# Side-chain swaps in a nanobody against a Faecalibaculum HicB-like antitoxin

## Starting design

The starting design is a 122-residue nanobody modelled against a HicB-like antitoxin domain-containing protein from Faecalibaculum.

Target sequence: MTYQYPAAVFETEDGWTAVFPDLDGLTVSAATMEGLMEACREDMQAFLFAQKAQGAPLPQASGDITAQDVIRRYSLPYASGNMEEITVEA

Starting nanobody: ELQLVESGGGLVQAGGSLTVSCAASGFTFSSYSMGWSRQAPGKERELVAGITASGFTFYADTVKGRFTISRDNAKNTLYLQMNSLKPEDTAMYYCARFSFSPSGFDVTLDYWGQGTQVTVSG

The predicted pose of the binder on its target:
Amino acid sequence: MTYQYPAAVFETEDGWTAVFPDLDGLTVSAATMEGLMEACREDMQAFLFAQKAQGAPLPQASGDITAQDVIRRYSLPYASGNMEEITVEA
Amino acid sequence: ELQLVESGGGLVQAGGSLTVSCAASGFTFSSYSMGWSRQAPGKERELVAGITASGFTFYADTVKGRFTISRDNAKNTLYLQMNSLKPEDTAMYYCARFSFSPSGFDVTLDYWGQGTQVTVSG
């Protein structure tokens, strides 16, 4: 099975930050984009593992959400960002 | 060279609290997911708490609300605060470095220490 969730990605002074609108605002940071993508996959797997272990339904992925939607929803301090699809197999 | 050394175990009365800790060396501690597993006599080992490199925490149903995992990356140390202890929490507790299975919602314990015994009486 493959699971896929969007994350809004923002460049910061110290690296990169990603925010997942469908995973309760799960936030991941790393110094490099490669490190960010790896950390995103790991933390997403941890979130989904915890949901399944507790018998909770897995969140539905948003289809047409923009980085500006995520900035507004969480009152983030960024002017702009890019959406990335994060994929894990389960 | 890679070492995980647990400490802080002991005998505690039911309803009591205990903190166990784990000193890590031989790898970049801050880059890895860490957790606590436990094994009681005649039981399979189970991961009771985990914390990812970025700090996301999760717990087995049997301990949620009672146990708190944390890490101090500056000291290369992993902690487990155990509250409201029950006799069924009696086990050897192992500090572990783990990874998530690429093909499922499972974990693989990559390395673990010798363990610290926690015994809950009463």

Residues are numbered sequentially along each chain, not by an antibody scheme. The binder sits along a target helix, where its Ser33 (CDR1) hydrogen-bonds to target Glu42, and its Thr52 and Ser54 (CDR2) to target Asp43. Binder Phe56 and Phe58 (CDR2) and Phe100 and Phe105 (CDR3) cover a largely nonpolar surface around target Ala46 and Phe49.

All structures here are computed, and outcomes reflect predicted interface quality rather than measured affinity. Each round makes one swap in the working design, the best variant so far.

## Round 1: leucine in place of Phe56

In the modelled complex, leucine in place of Phe56 binds less favorably than the starting design. The CDR2 ring lies against target Leu26, Asp43, Ala46 and Phe47, whereas the variant cannot be placed reliably. Leucine may be too small to span this patch, and Phe56 stays.

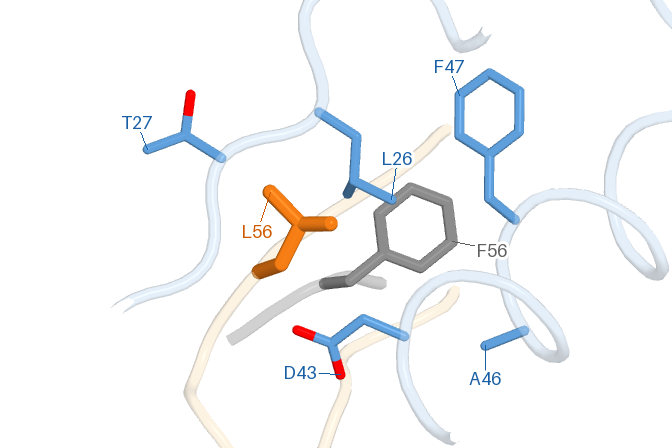
Leucine (orange) in place of Phe56 (gray), with target Leu26, Thr27, Asp43, Ala46 and Phe47 in blue. In every panel, a dashed line is a polar contact in that particular model; the discussion ignores those that don't recur across predictions.

## Round 2: tyrosine in place of Phe105

With tyrosine in place of Phe105, predicted affinity roughly matches that of the working design. The CDR3 ring still meets target Tyr3, Lys52 and Leu58 but leaves Leu48, Phe49 and Ala90. A new salt bridge from binder Asp106 to target Lys52 may offset the lost packing. The swap is not adopted.

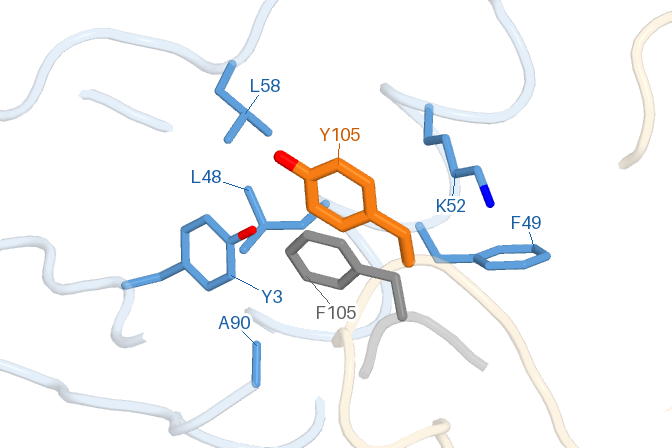
Tyrosine in place of Phe105, with target Tyr3, Leu48, Phe49, Lys52, Leu58 and Ala90.

## Round 3: isoleucine in place of Phe56

For isoleucine in place of Phe56, the computed verdict is unfavorable. As with leucine, no dependable binding arrangement emerges. Hydrophobicity alone seems insufficient between target Leu26 and Phe47, where a broad, flat ring probably fits better, and Phe56 is retained.

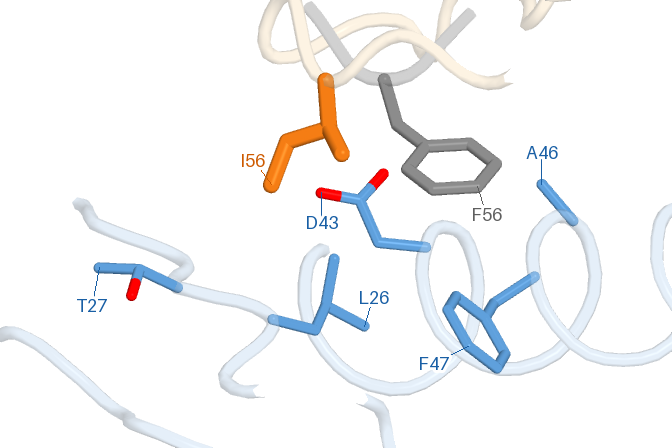
Isoleucine in place of Phe56, with target Leu26, Thr27, Asp43, Ala46 and Phe47.

## Round 4: leucine in place of Phe105

Relative to the working design, leucine in place of Phe105 strengthens the predicted interaction. Leucine keeps contact with target Tyr3, Leu48 and Leu58 while giving up Phe49, Lys52 and Ala90. A compact aliphatic group may settle into this nonpolar cluster more easily than a ring, despite its shorter reach. The swap is carried forward.

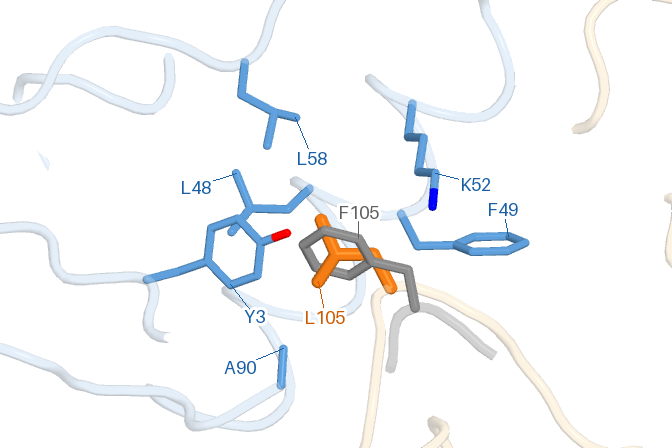
Leucine in place of Phe105, with target Tyr3, Leu48, Phe49, Lys52, Leu58 and Ala90.

## Round 5: methionine in place of Phe58

With methionine in place of Phe58, the nanobody is expected to be an inferior binder. The CDR2 ring rests on target Ala46 and Phe49, whereas methionine meets Phe47 and Ala50 as the binder shifts. Binder Ser33 loses its hydrogen bond to target Glu42, and binder Phe56 trades target Asp43 for Asp24 and Gly25. Phe58 appears to hold the binder in register and is kept.

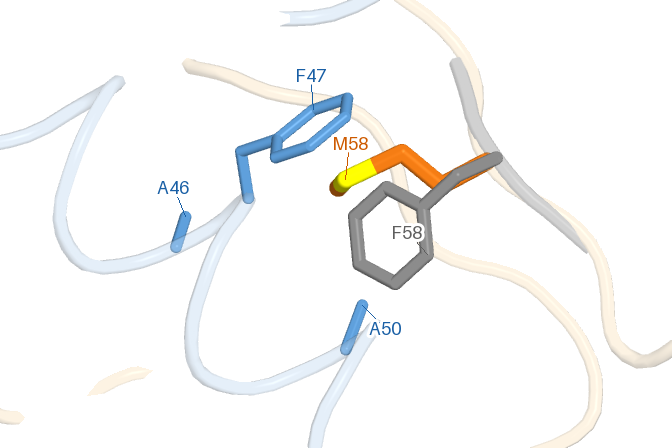
Methionine in place of Phe58, with the old binder laid onto the new pose beside target Ala46, Phe47 and Ala50.

## Round 6: glutamine in place of Thr52

In the modelled complex, glutamine in place of Thr52 binds far less favorably than the working design. This CDR2 threonine sits against target Glu42 and hydrogen-bonds to Asp43, and the variant has no reliable placement. Glutamine can also donate hydrogen bonds, but is probably too long for so close an approach. Thr52 stays.

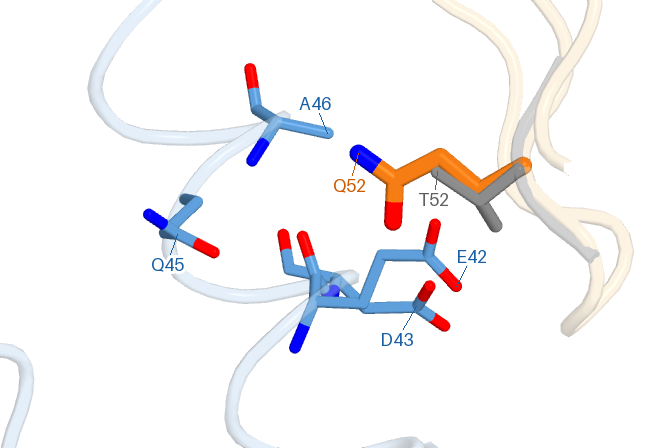
Glutamine in place of Thr52, laid onto the earlier pose, with target Glu42, Asp43, Gln45 and Ala46.

## Round 7: arginine in place of Asp106

Predicted affinity decreases with arginine in place of Asp106. The CDR3 aspartate only grazes target Phe49, and arginine finds no lasting partner. Binder Thr52 gains packing against target Asp43, but binder Phe100 and Leu105 lose target Phe49 and Leu58, respectively. Reversing the charge may unsettle the loop, and the swap is dropped.

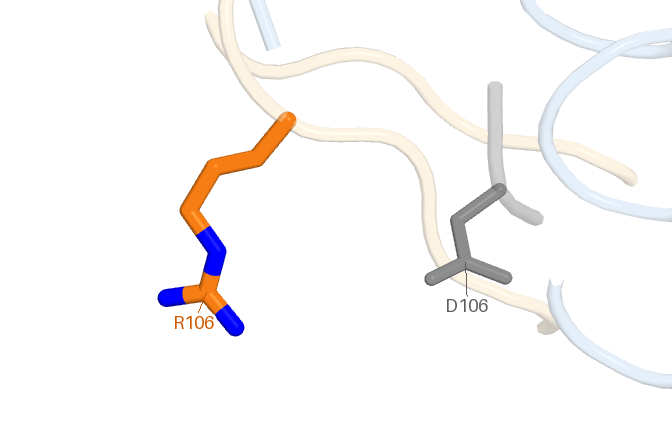
Arginine in place of Asp106, with the old binder laid onto the new pose and no target residue near enough to draw.

## Round 8: alanine in place of Ser33

For alanine in place of Ser33, the computed verdict is favorable. The CDR1 hydrogen bond to target Glu42 gives way to a glancing contact, so the contacts alone do not explain the gain. Possibly that bond does not repay the cost of stripping water from the hydroxyl. Ala33 joins Leu105 in the working design.

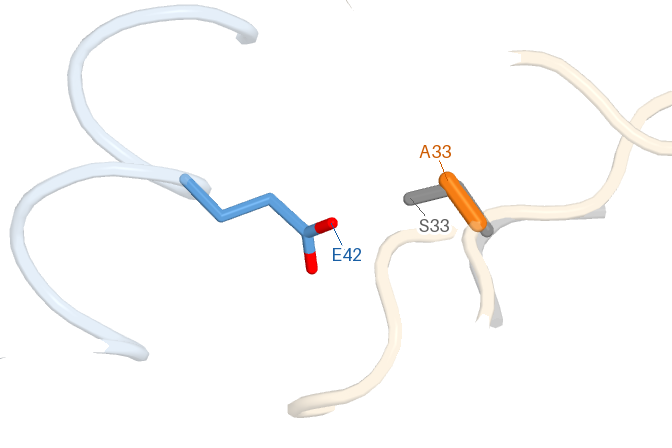
Alanine in place of Ser33, with target Glu42.

## Round 9: methionine in place of Val107

Relative to the working design, methionine in place of Val107 weakens the predicted interaction. Both side chains reach from CDR3 to target Phe49, and binder Ser101 even gains a backbone hydrogen bond to target Gln45. The contacts offer no reason for the decline, although ordering a flexible methionine may be costly. Val107 remains.

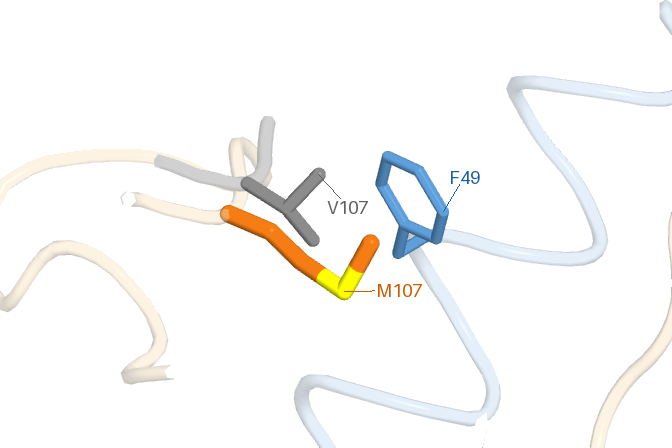
Methionine in place of Val107, with target Phe49.

## Round 10: valine in place of Phe58

With valine in place of Phe58, the nanobody is expected to be a much poorer binder. Valine touches target Ala50 instead of Ala46 and Phe49, and binder Phe100 also loses Phe49. Together with the methionine result, this suggests that the site needs the ring's breadth, which short, branched valine supplies least. Phe58 stays.

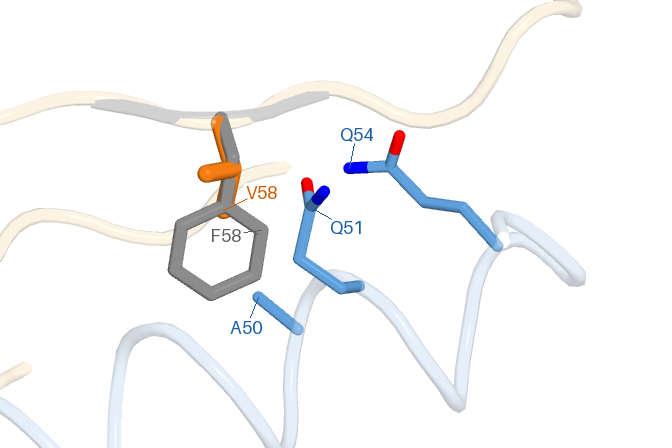
Valine in place of Phe58, with the old binder laid onto the new pose beside target Ala50, Gln51 and Gln54.

## Round 11: serine in place of Ala53

In the modelled complex, serine in place of binder Ala53 binds less favorably than the working design. This CDR2 position keeps its backbone hydrogen bond to target Glu42 and adds one through the hydroxyl, while binder Phe100 loses target Phe49. As at position 33, a hydroxyl beside Glu42 may cost more in desolvation than it returns. The swap is set aside.

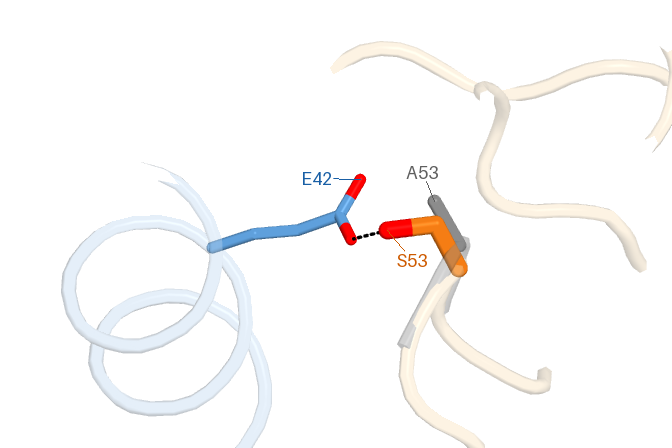
Serine in place of binder Ala53, with target Glu42.

## Round 12: serine in place of Asp106

Predicted affinity falls sharply with serine in place of Asp106. Only a faint contact with target Phe49 disappears, too little to explain the drop. Both replacements remove a negative charge that may support the loop or attract target Lys52, but it is unclear why serine suffers the larger loss. Asp106 is kept.

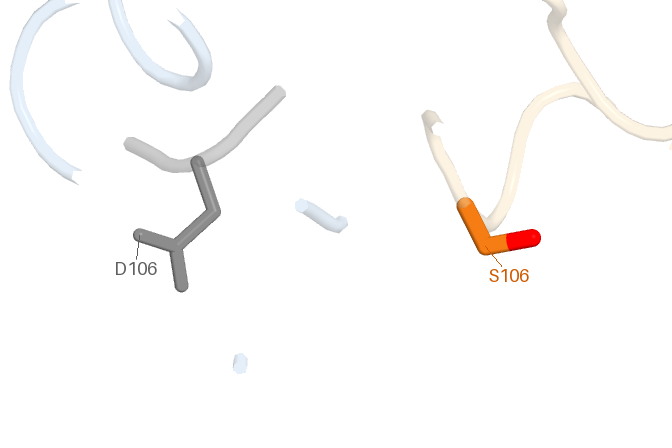
Serine in place of Asp106, with the old binder laid onto the new pose and no target residue near enough to draw.

## Round 13: asparagine in place of Gly104

For asparagine in place of Gly104, the computed verdict is favorable. Glycine has no persistent target contact, whereas Asn104 makes a backbone hydrogen bond to target Lys52. Binder Pro102 now rests on target strand residues Val88 and Glu89, although binder Phe100 loses target Phe49. Replacing a flexible glycine may steady CDR3 in a shape that reaches the strand. The swap is carried forward.

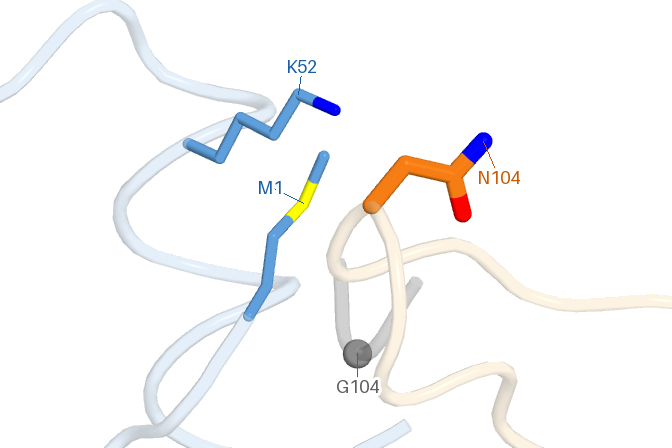
Asparagine in place of Gly104, with the old binder laid onto the new pose beside target Met1 and Lys52.

## Round 14: glutamine in place of Phe100

Relative to the working design, glutamine in place of Phe100 greatly weakens the predicted interaction. The CDR3 ring covers target Glu42, Gln45 and Ala46, but glutamine holds no stable contact. The binder shifts, bringing its Ala33 onto target Phe49 and costing its Thr52 both the packing against target Glu42 and the hydrogen bond to Asp43. The ring likely anchors the binder on the helix, and it stays.

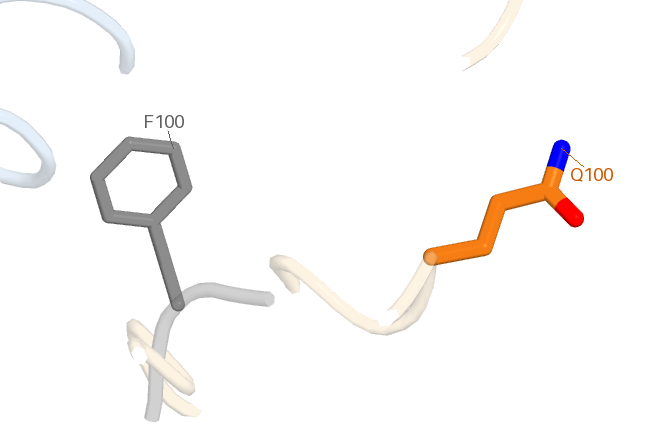
Glutamine in place of Phe100, with the old binder laid onto the new pose and no target residue near enough to draw.

## Round 15: glycine in place of Ala33

With glycine in place of Ala33, the nanobody is expected to be a markedly inferior binder. Either residue only brushes target Glu42. Elsewhere, binder Phe100 trades target Glu42 for Phe49, and binder Asp61 gains target Gln54, while binder Thr52 and Pro102 lose packing against target Asp43 and Val88, respectively. The alanine methyl may brace neighboring loops or stiffen the backbone, and Ala33 is retained.

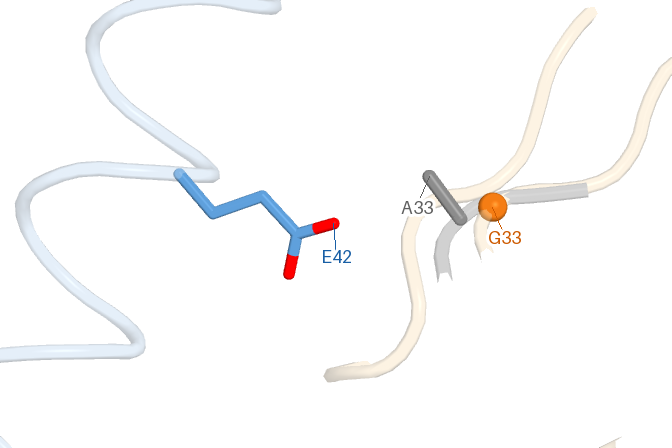
Glycine in place of Ala33, with target Glu42.

## Round 16: tryptophan in place of Phe100

In the modelled complex, tryptophan in place of Phe100 binds about as favorably as the working design. The indole preserves packing against target Glu42, Gln45 and Ala46, extends to Phe49 and hydrogen-bonds to Glu42. These additions bring no clear benefit, suggesting that either ring supplies the coverage that matters. Phe100 stays.

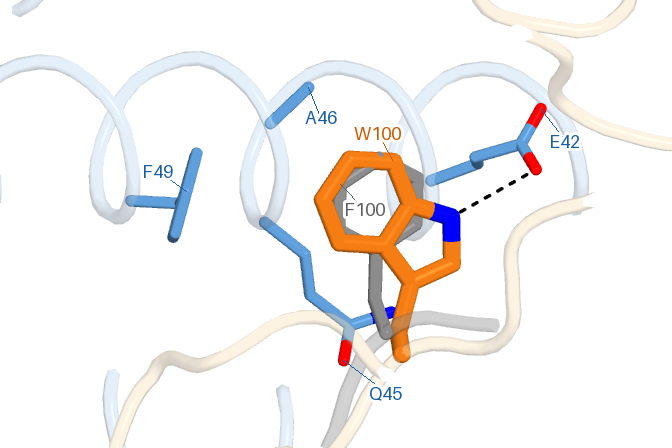
Tryptophan in place of Phe100, with target Glu42, Gln45, Ala46 and Phe49.

## Round 17: tryptophan in place of Ser103

Predicted affinity decreases with tryptophan in place of Ser103. The CDR3 serine skims target Met1, Tyr3 and Ala90. Tryptophan lies against Ala90, while binder Pro102 loses target Glu89. Its bulk may lift the loop from the strand, and the swap is not adopted.

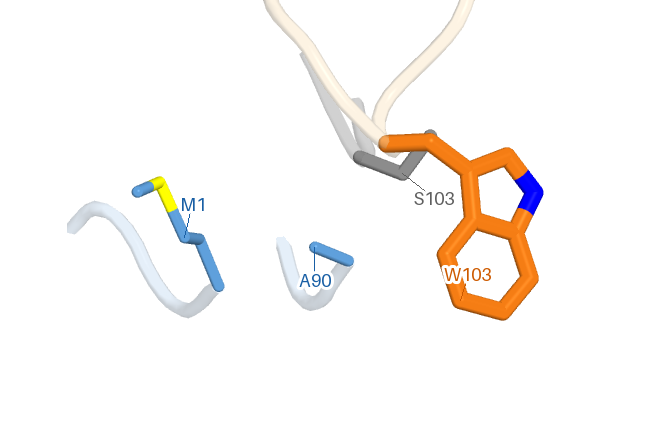
Tryptophan in place of Ser103, with target Met1 and Ala90.

## Final design: Ala33, Asn104 and Leu105

The best design of the series carries alanine in place of Ser33, asparagine in place of Gly104 and leucine in place of Phe105. It ranks far above the start in predicted binding, and its interface is modelled with confidence.

Final nanobody: ELQLVESGGGLVQAGGSLTVSCAASGFTFSSYAMGWSRQAPGKERELVAGITASGFTFYADTVKGRFTISRDNAKNTLYLQMNSLKPEDTAMYYCARFSFSPSNLDVTLDYWGQGTQVTVSG

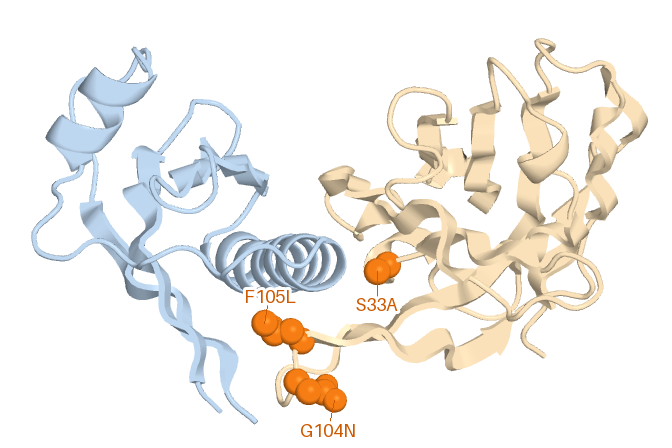
The final complex, with the target pale blue, the binder pale orange and the side chains that differ from the start as orange spheres.

## What the target wants from a binder

The predictions favor aromatic rings along the target helix: binder Phe56 by target Leu26 and Phe47, binder Phe58 on target Ala46 and Phe49, and phenylalanine or tryptophan at binder position 100 over target Glu42, Gln45 and Ala46. The helix's acidic residues suit short hydrogen-bond partners, with binder Thr52 and Ser54 serving target Asp43 and the backbone of binder Ala53 serving target Glu42. Beside that glutamate, alanine is preferred to serine at binder positions 33 and 53.

Elsewhere in CDR3, the predictions favor compact Leu105 against target Tyr3, Leu48 and Leu58, and binder Val107 on target Phe49, which the binder's framework Leu47 also touches. They also favor Asn104, which bonds to target Lys52 and accompanies the arrival of binder Pro102 on the target strand.

The binder swaps to avoid are aliphatic residues at 56 or 58, glutamine at 52 or 100, tryptophan at 103, methionine at 107, glycine at 33 and loss of the aspartate at 106. Positions 33 and 106 hardly touch the target, yet predicted binding depends heavily on both.